Substitutions in a minibinder against a Paracoccus response regulator

An aspartate set among isoleucines on a helix marks this site on the target, a response regulator from Paracoccus. The binder has 63 residues and meets the site with two helices.

Target sequence: MFSPLQQQDVRLPHKTALVDAGHCPCILIVEDEPIIAIDLRIIFHEHGYDVLGPATSVDMALRLLNRARPDVAVLDANLRGQTIAPVAERLQSLQIPFFLSSAYEAAQLQTVKVLANVENVQKPIEESRLLAAARRALGST

Starting binder: QRERERRLREVRRAFRPKRQRVQRALHELKRGGPSSEEDQEAIRRRYAEVRRAYRAALERVEQ

A model of the two together, with the target as the first chain:
């Protein structure tokens, strides 16, 4: 990175790059209920993720996204009466995949444009569904 | 080192349902409509106890 041309050479294909590409994914957690936030952190940490957050508000989540770039995010759609839409819009603009963990049913989520096609893992949290959703989000192009 | 990993997996497996039961209790409390802050705090204290026991069990394996 110090030399623009040298960066291209460092990308010599890249046995090292394949190893580097195998690093732990980082997940942003946006959740204001302390029990749920801590439990999500435990679940993802046990399964090989680094955790950014948990962020307990829209403002905190946006500040974290200004300072770090997660590979995927899980968002609570109902953050103490705040709409999660600003965070979802920011993640879309950064091309960071995300999914929801909410008590809302699909019809309720469809009323918010940025959330209408986003996978939801309905509460109460079921660990295998949560992890599968994260893997699907990471694998989407 | 394989034995330590096995013991860690056993601790995680033993505590997962305890954490999930508290999560379910919080969900059911909130589903019943508005709930008092005192009731929610009682469930959070239950979770804190489960979490402390979990961390202690993990630390014993790691030593």
């Amino acid at each position: 990175m110090f030399s623009p041309l040298q960066q291209q050479d460092v990308r010599l294909p890249h046995k090292t790059a394949l190893v580097d590409a195998g690093h732990c994914p980082c997940i942003l957690i946006v959740e204001d209920e302390p029990i749920i936030a801590i439990d999500l952190r435990i679940i993802f940490h046990e399964h090989g993720y680094d955790v950014l957050g948990p962020a307990t508000s829209v403002d905190m989540a946006l500040r974290l996204l200004n300072r770090a770039r997660p590979d995927v995010a899980v968002l609570d759609a109902n953050l103490r009466g705040q709409t999660i839409a600003p965070v979802a819009e920011r993640l879309q603009s950064l091309q960071i995949p995300f999914f929801l963990s909410s008590a809302y049913e699909a019809a309720q989520l469809q009323t918010v444009k940025v959330l209408a096609n986003v996978e939801n893992v309905q509460k109460p949290i079921e660990e295998s569904r949560l992890l599968a959703a994260a893997r699907r989000a990471l694998g989407s192009t | 080192q394989r034995e330590r990993e096995r013991r860690l997996r056993e601790v995680r497996r033993a505590f997962r349902p305890k954490r999930q039961r508290v999560q379910r209790a919080l969900h059911e409390l909130k589903r019943g409509g508005p709930s008092s802050e005192e009731d929610q705090e009682a469930i959070r204290r239950r979770y804190a106890e489960v979490r402390r026991a979990y961390r202690a069990a993990l630390e014993r394996v790691e030593q």

That aspartate is target D39, with target I35, I36, I38 and I42 around it and target E33, E46 and E127 farther out. Each variant makes substitutions in the template, the best binder so far. All structures are computed, and each outcome comes from comparing predicted interfaces rather than from measurement.

1. With R to K at position 12 and Y to F at position 47, the binder is predicted to bind less strongly. In the template, R12 rests against target E46, while Y47 lies on target I35 and I38 and hydrogen bonds to target D39. Phenylalanine lacks the hydroxyl for that bond, but the variant cannot be placed reliably, and either substitution could be responsible.

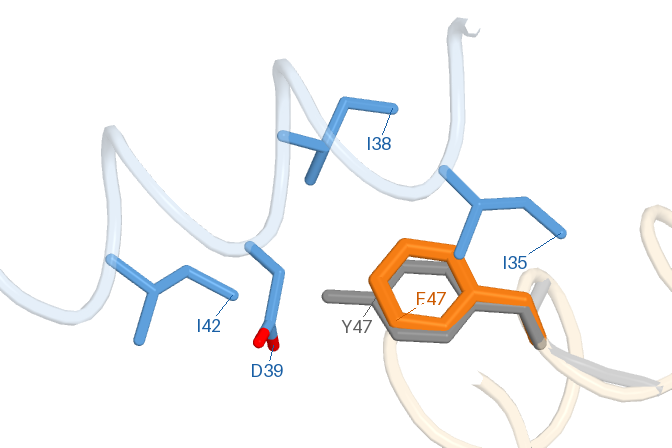
Y to F at position 47 beside target I35, I38, D39 and I42, with the old side chain gray, the new one orange and target residues blue. Dashes in these pictures mark polar contacts in a single prediction; the text goes by what most predictions agree on, which may be fewer bonds.

2. E to L at position 62 greatly weakens predicted affinity. Binder E62, near the end of helix 2, has no stable contact with the target, and the variant's placement is uncertain. The contacts do not explain this loss.

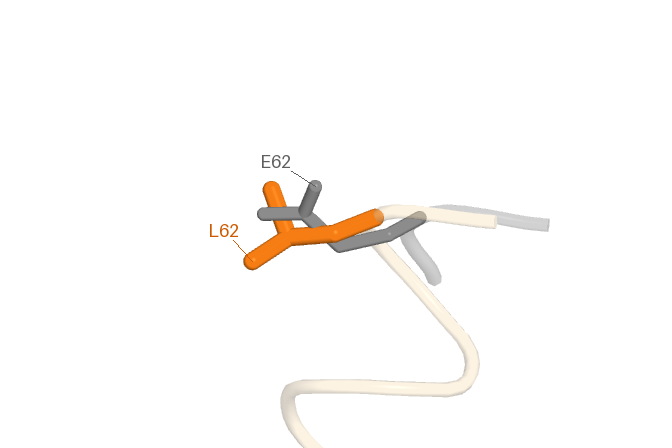
E to L at position 62, with no target residue close enough to draw.

3. E to D at position 28 with K to R at position 30 makes predicted binding much stronger. On helix 1, R30 keeps the lysine's salt bridge to target E33 and also packs against that residue, despite the like charge of target R80 nearby. Binder Q23 gains contact with target I35, while position 28 has no lasting contact before or after. Arginine's broad charged group may suit E33, though neither substitution is tested alone. Both enter the template.

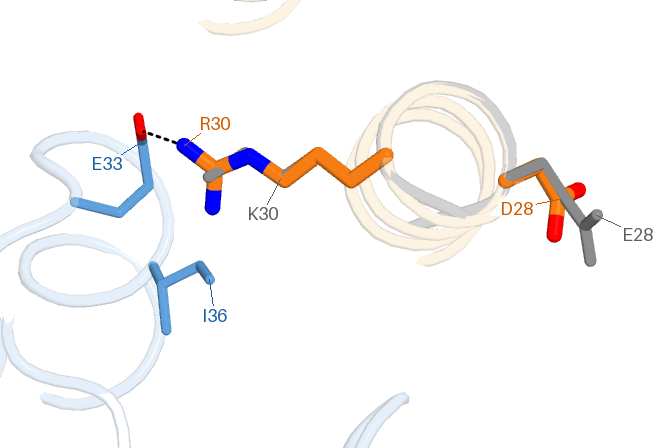
K to R at position 30 and E to D at position 28, with target E33 and I36.

4. For R to A at position 52, modelled binding deteriorates sharply relative to the template. Neither side chain at this helix 2 position holds a contact with the target, so the interface offers no explanation.

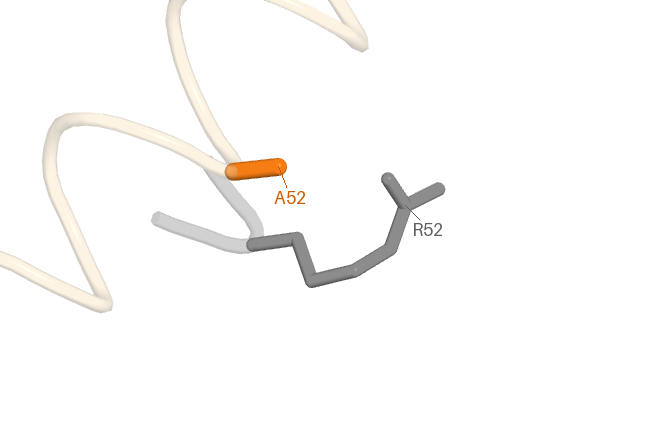
R to A at position 52, with no target residue near enough to show.

5. If the binder takes on I to V at position 43, its engagement with the target is expected to be severely impaired. Binder I43, on helix 2, only grazes target I35, and the variant finds no dependable placement. So light a contact hardly accounts for the loss.

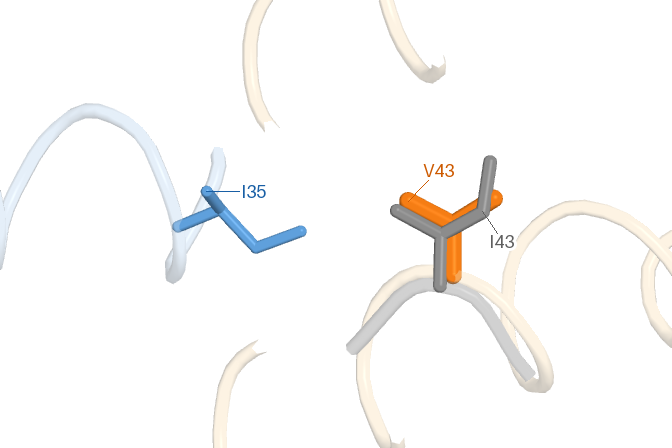
I to V at position 43, beside target I35.

6. Modelling suggests that, with R to H at position 30 and Y to K at position 54, the binder loses much of its affinity. The template's R30 pairs with target E33, and its Y54 lies on target I42 and hydrogen bonds to target E46. Both sets of contacts may suffer, but the variant's position is too uncertain to tell.

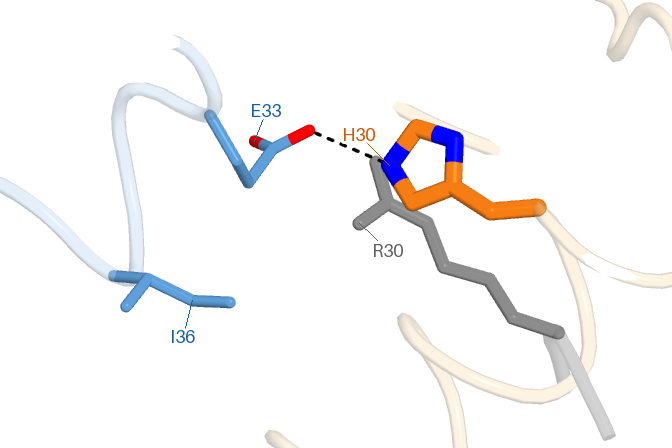
R to H at position 30, with target E33 and I36.

7. Given I to V at position 43 and R to F at position 55, the binder is predicted to bind less strongly. V43 still brushes target I35, and F55 reaches target V10, P13 and I42, where R55 has no steady partner. The loss is smaller than with V43 alone, suggesting that the ring's hydrophobic contacts partly compensate. Neither substitution is kept.

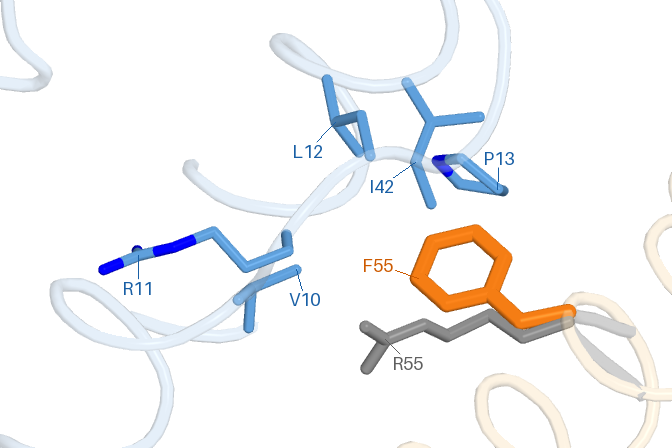
R to F at position 55, with target V10, R11, L12, P13 and I42.

8. Q to L at position 23 improves predicted affinity. From helix 1, glutamine lies against target I35, I36 and D39 and hydrogen bonds to the backbone of I35. Leucine gives up that bond but keeps the same neighbors, so its nonpolar surface probably matches the isoleucines better. L23 joins the template.

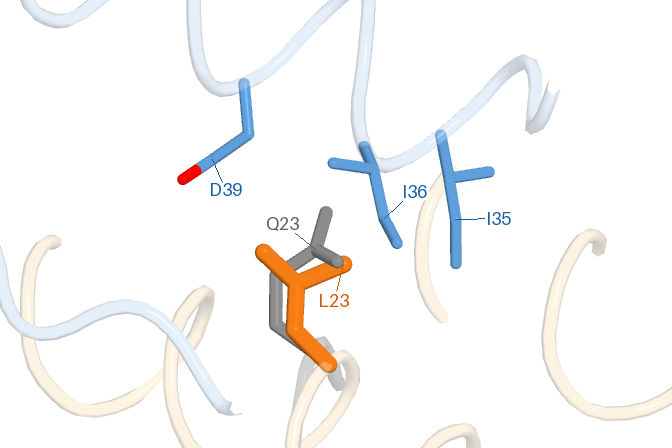
Q to L at position 23, against target I35, I36 and D39.

9. I to V at position 43 with R to Y at position 51 makes little difference to predicted binding. Position 43 still skims target I35. Y51 keeps the arginine's contact with target I38, adds target I42 and removes a positive charge near target R41. Elsewhere, binder R16 gains a salt bridge to target E46, binder Y54 gains contact with target I42, and binder H27 loses target K123. The tyrosine may offset a cost of valine, but it is not tested alone. The template stays.

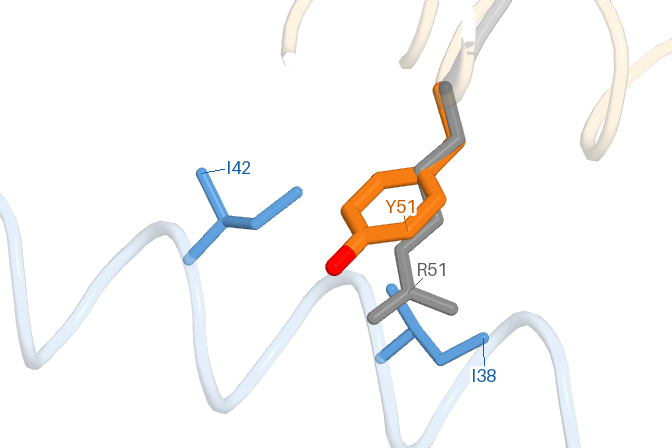
R to Y at position 51, with target I38 and I42.

10. With R to Q at position 19 and R to E at position 44, computed binding falls far below the template's. Binder R19 forms a salt bridge with target D39, and binder R44 another with target E33. No reliable arrangement emerges for the variant, plausibly because one charge is removed and the other reversed opposite acidic partners.

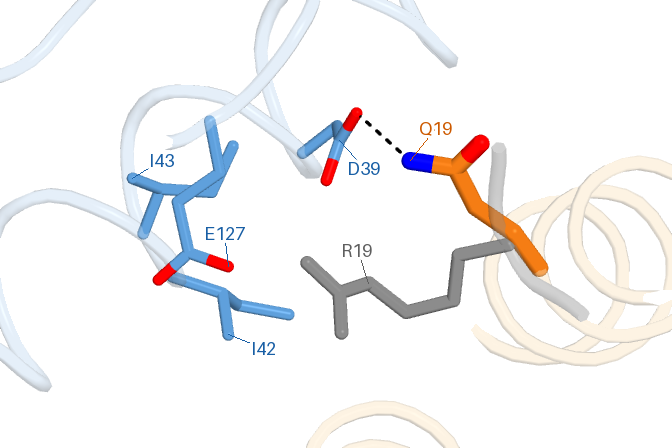
R to Q at position 19, with target D39, I42, I43 and E127.

11. If the binder adopts R to Q at position 24, its engagement is expected to be greatly impaired. Both side chains lie against target P124, but binder R19 loses contact with target I42, and binder H27 with target K123. The cost may therefore come from a shift in how helix 1 sits.

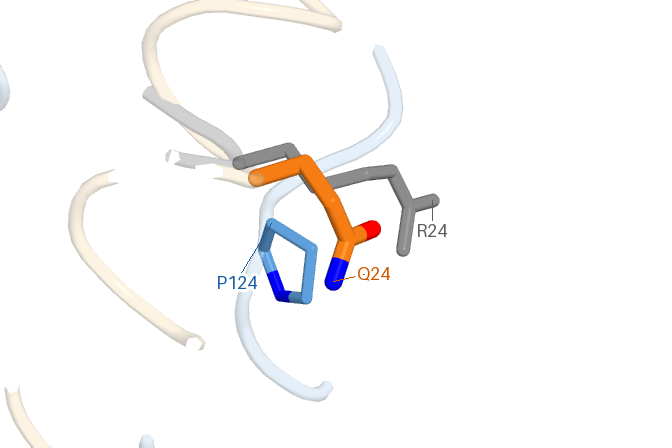
R to Q at position 24, beside target P124.

12. Modelling indicates that L to Y at position 23 with R to E at position 44 costs a great deal of affinity. The template's L23 lies on target I35, I36 and D39, and its R44 pairs with target E33. The variant has no trustworthy placement, and added bulk, charge repulsion or both could be the cause.

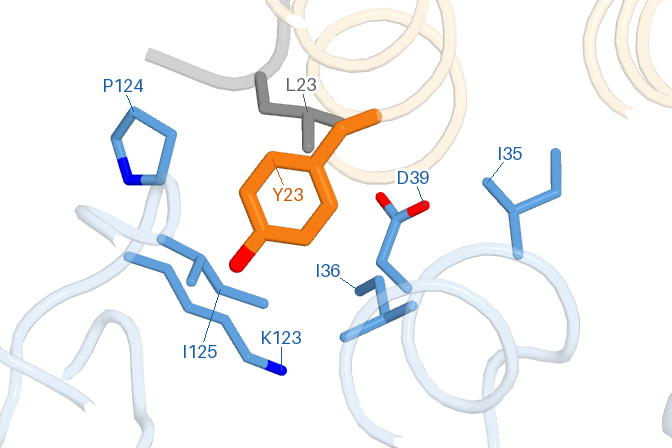
L to Y at position 23, with target I35, I36, D39, K123, P124 and I125.

13. V to F at position 22 with R to M at position 24 makes predicted binding much weaker. Binder V22 just reaches target I35, and binder R24 rests on target P124. The new contacts are unresolved. As in variant 11, losing the arginine may matter, though the larger ring could also interfere.

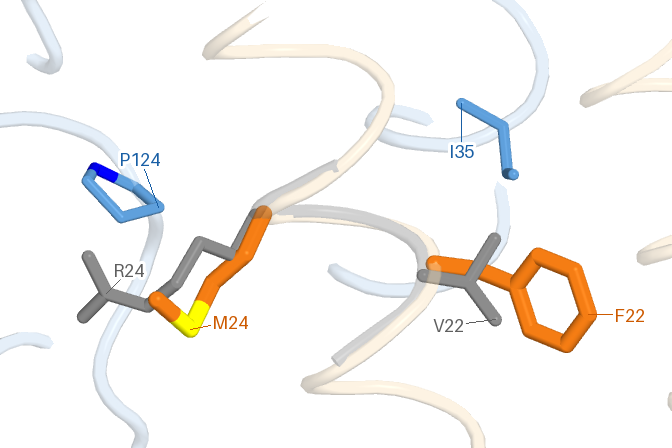
R to M at position 24 and V to F at position 22, with target I35 and P124.

14. For L to Q at position 23 with R to E at position 51, modelled binding deteriorates steeply, leaving no clear placement. The first substitution undoes the gain of variant 8. The second puts an acid where binder R51 meets target I38, and any attraction to nearby target R41 fails to rescue the pair.

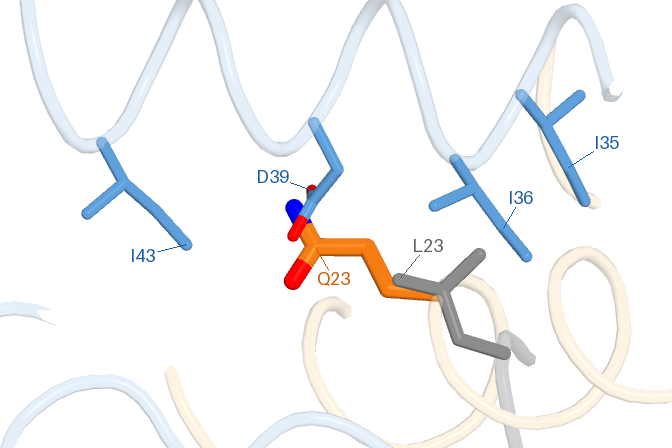
L to Q at position 23, with target I35, I36, D39 and I43.

15. With L to Y at position 23 alone, the binder is predicted to bind far less strongly. Leucine fits against target I35, I36 and D39, whereas the tyrosine variant cannot be positioned with confidence, perhaps because the ring is too large. This substitution could by itself account for variant 12.

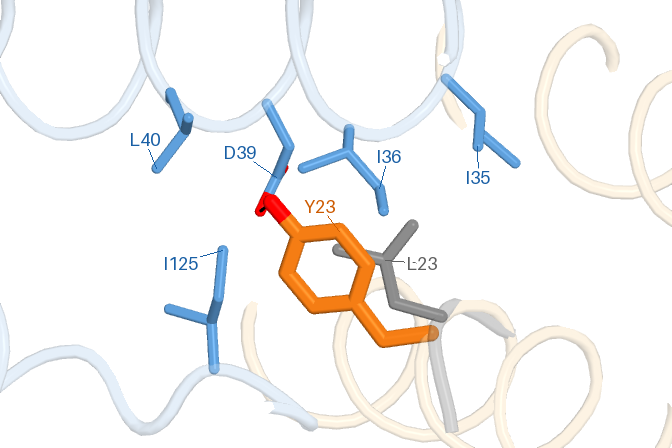
L to Y at position 23, with target I35, I36, D39, L40 and I125.

16. R to H at position 30 weakens predicted affinity. The arginine's packing and salt bridge with target E33 dwindle to a glancing touch, and binder H27 loses target K123. Histidine is shorter and mostly uncharged, which probably makes it a poorer partner for glutamate.

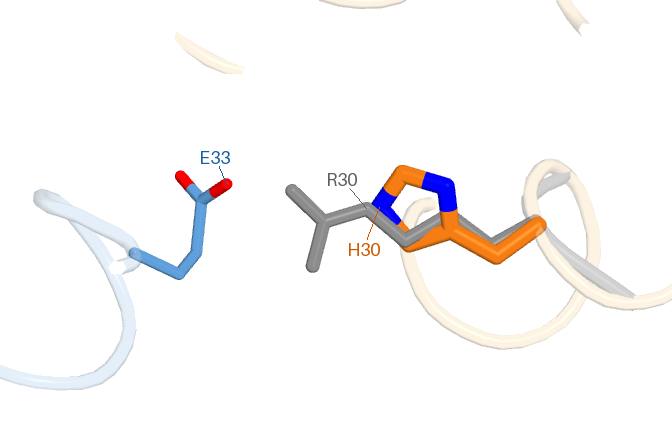
R to H at position 30, beside target E33.

17. Modelling suggests that, with R to A at position 19, the binder loses much of its affinity. R19 lies against target D39 and I42 and forms a salt bridge with D39. The variant's placement is unreliable, and alanine's lack of reach and charge is the likely reason.

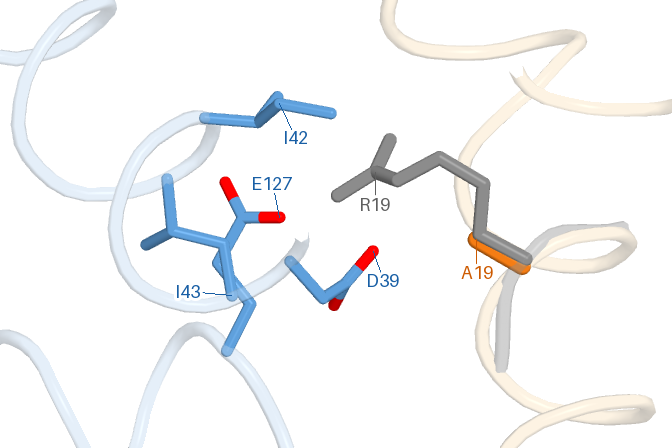
R to A at position 19, with target D39, I42, I43 and E127.

The best design is variant 8, which is predicted to bind far more strongly than the start. It carries Q to L at position 23, E to D at position 28 and K to R at position 30.

Final binder: QRERERRLREVRRAFRPKRQRVLRALHDLRRGGPSSEEDQEAIRRRYAEVRRAYRAALERVEQ

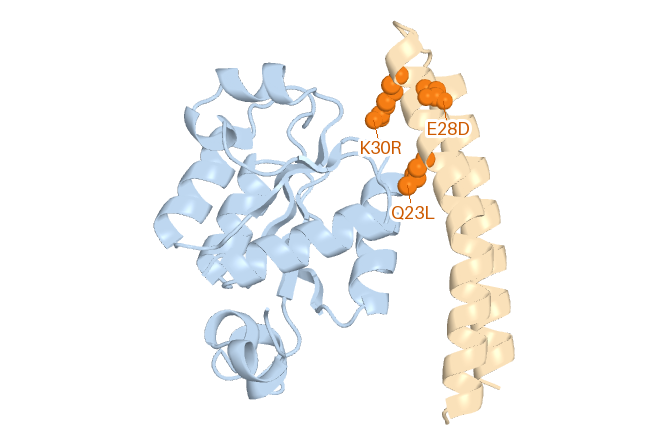
The final complex, with the target pale blue, the binder pale orange and side chains that differ from the start as orange spheres.

The predictions favor a binder that covers the target's isoleucines with nonpolar surface and meets its acids with arginine. At the center, that means leucine at position 23, alongside binder L26 on target I35 and binder Y47, which both packs and hydrogen bonds to target D39. Around them, the predictions favor binder R19 facing target D39, binder R30 facing target E33 and binder R24 on target P124. The best design also pairs binder R44 with target E33, binder R16 with target E127, binder R12 and Y54 with target E46, and binder H27 with target K123 and P124, although no variant isolates these. Position 51, over target I38, appears to accept arginine or tyrosine.

The predictions disfavor tyrosine at position 23 and the tested replacements for arginine at positions 19, 24 and 30. They also favor keeping binder I43, R52 and E62, where single substitutions are costly despite little or no contact with the target.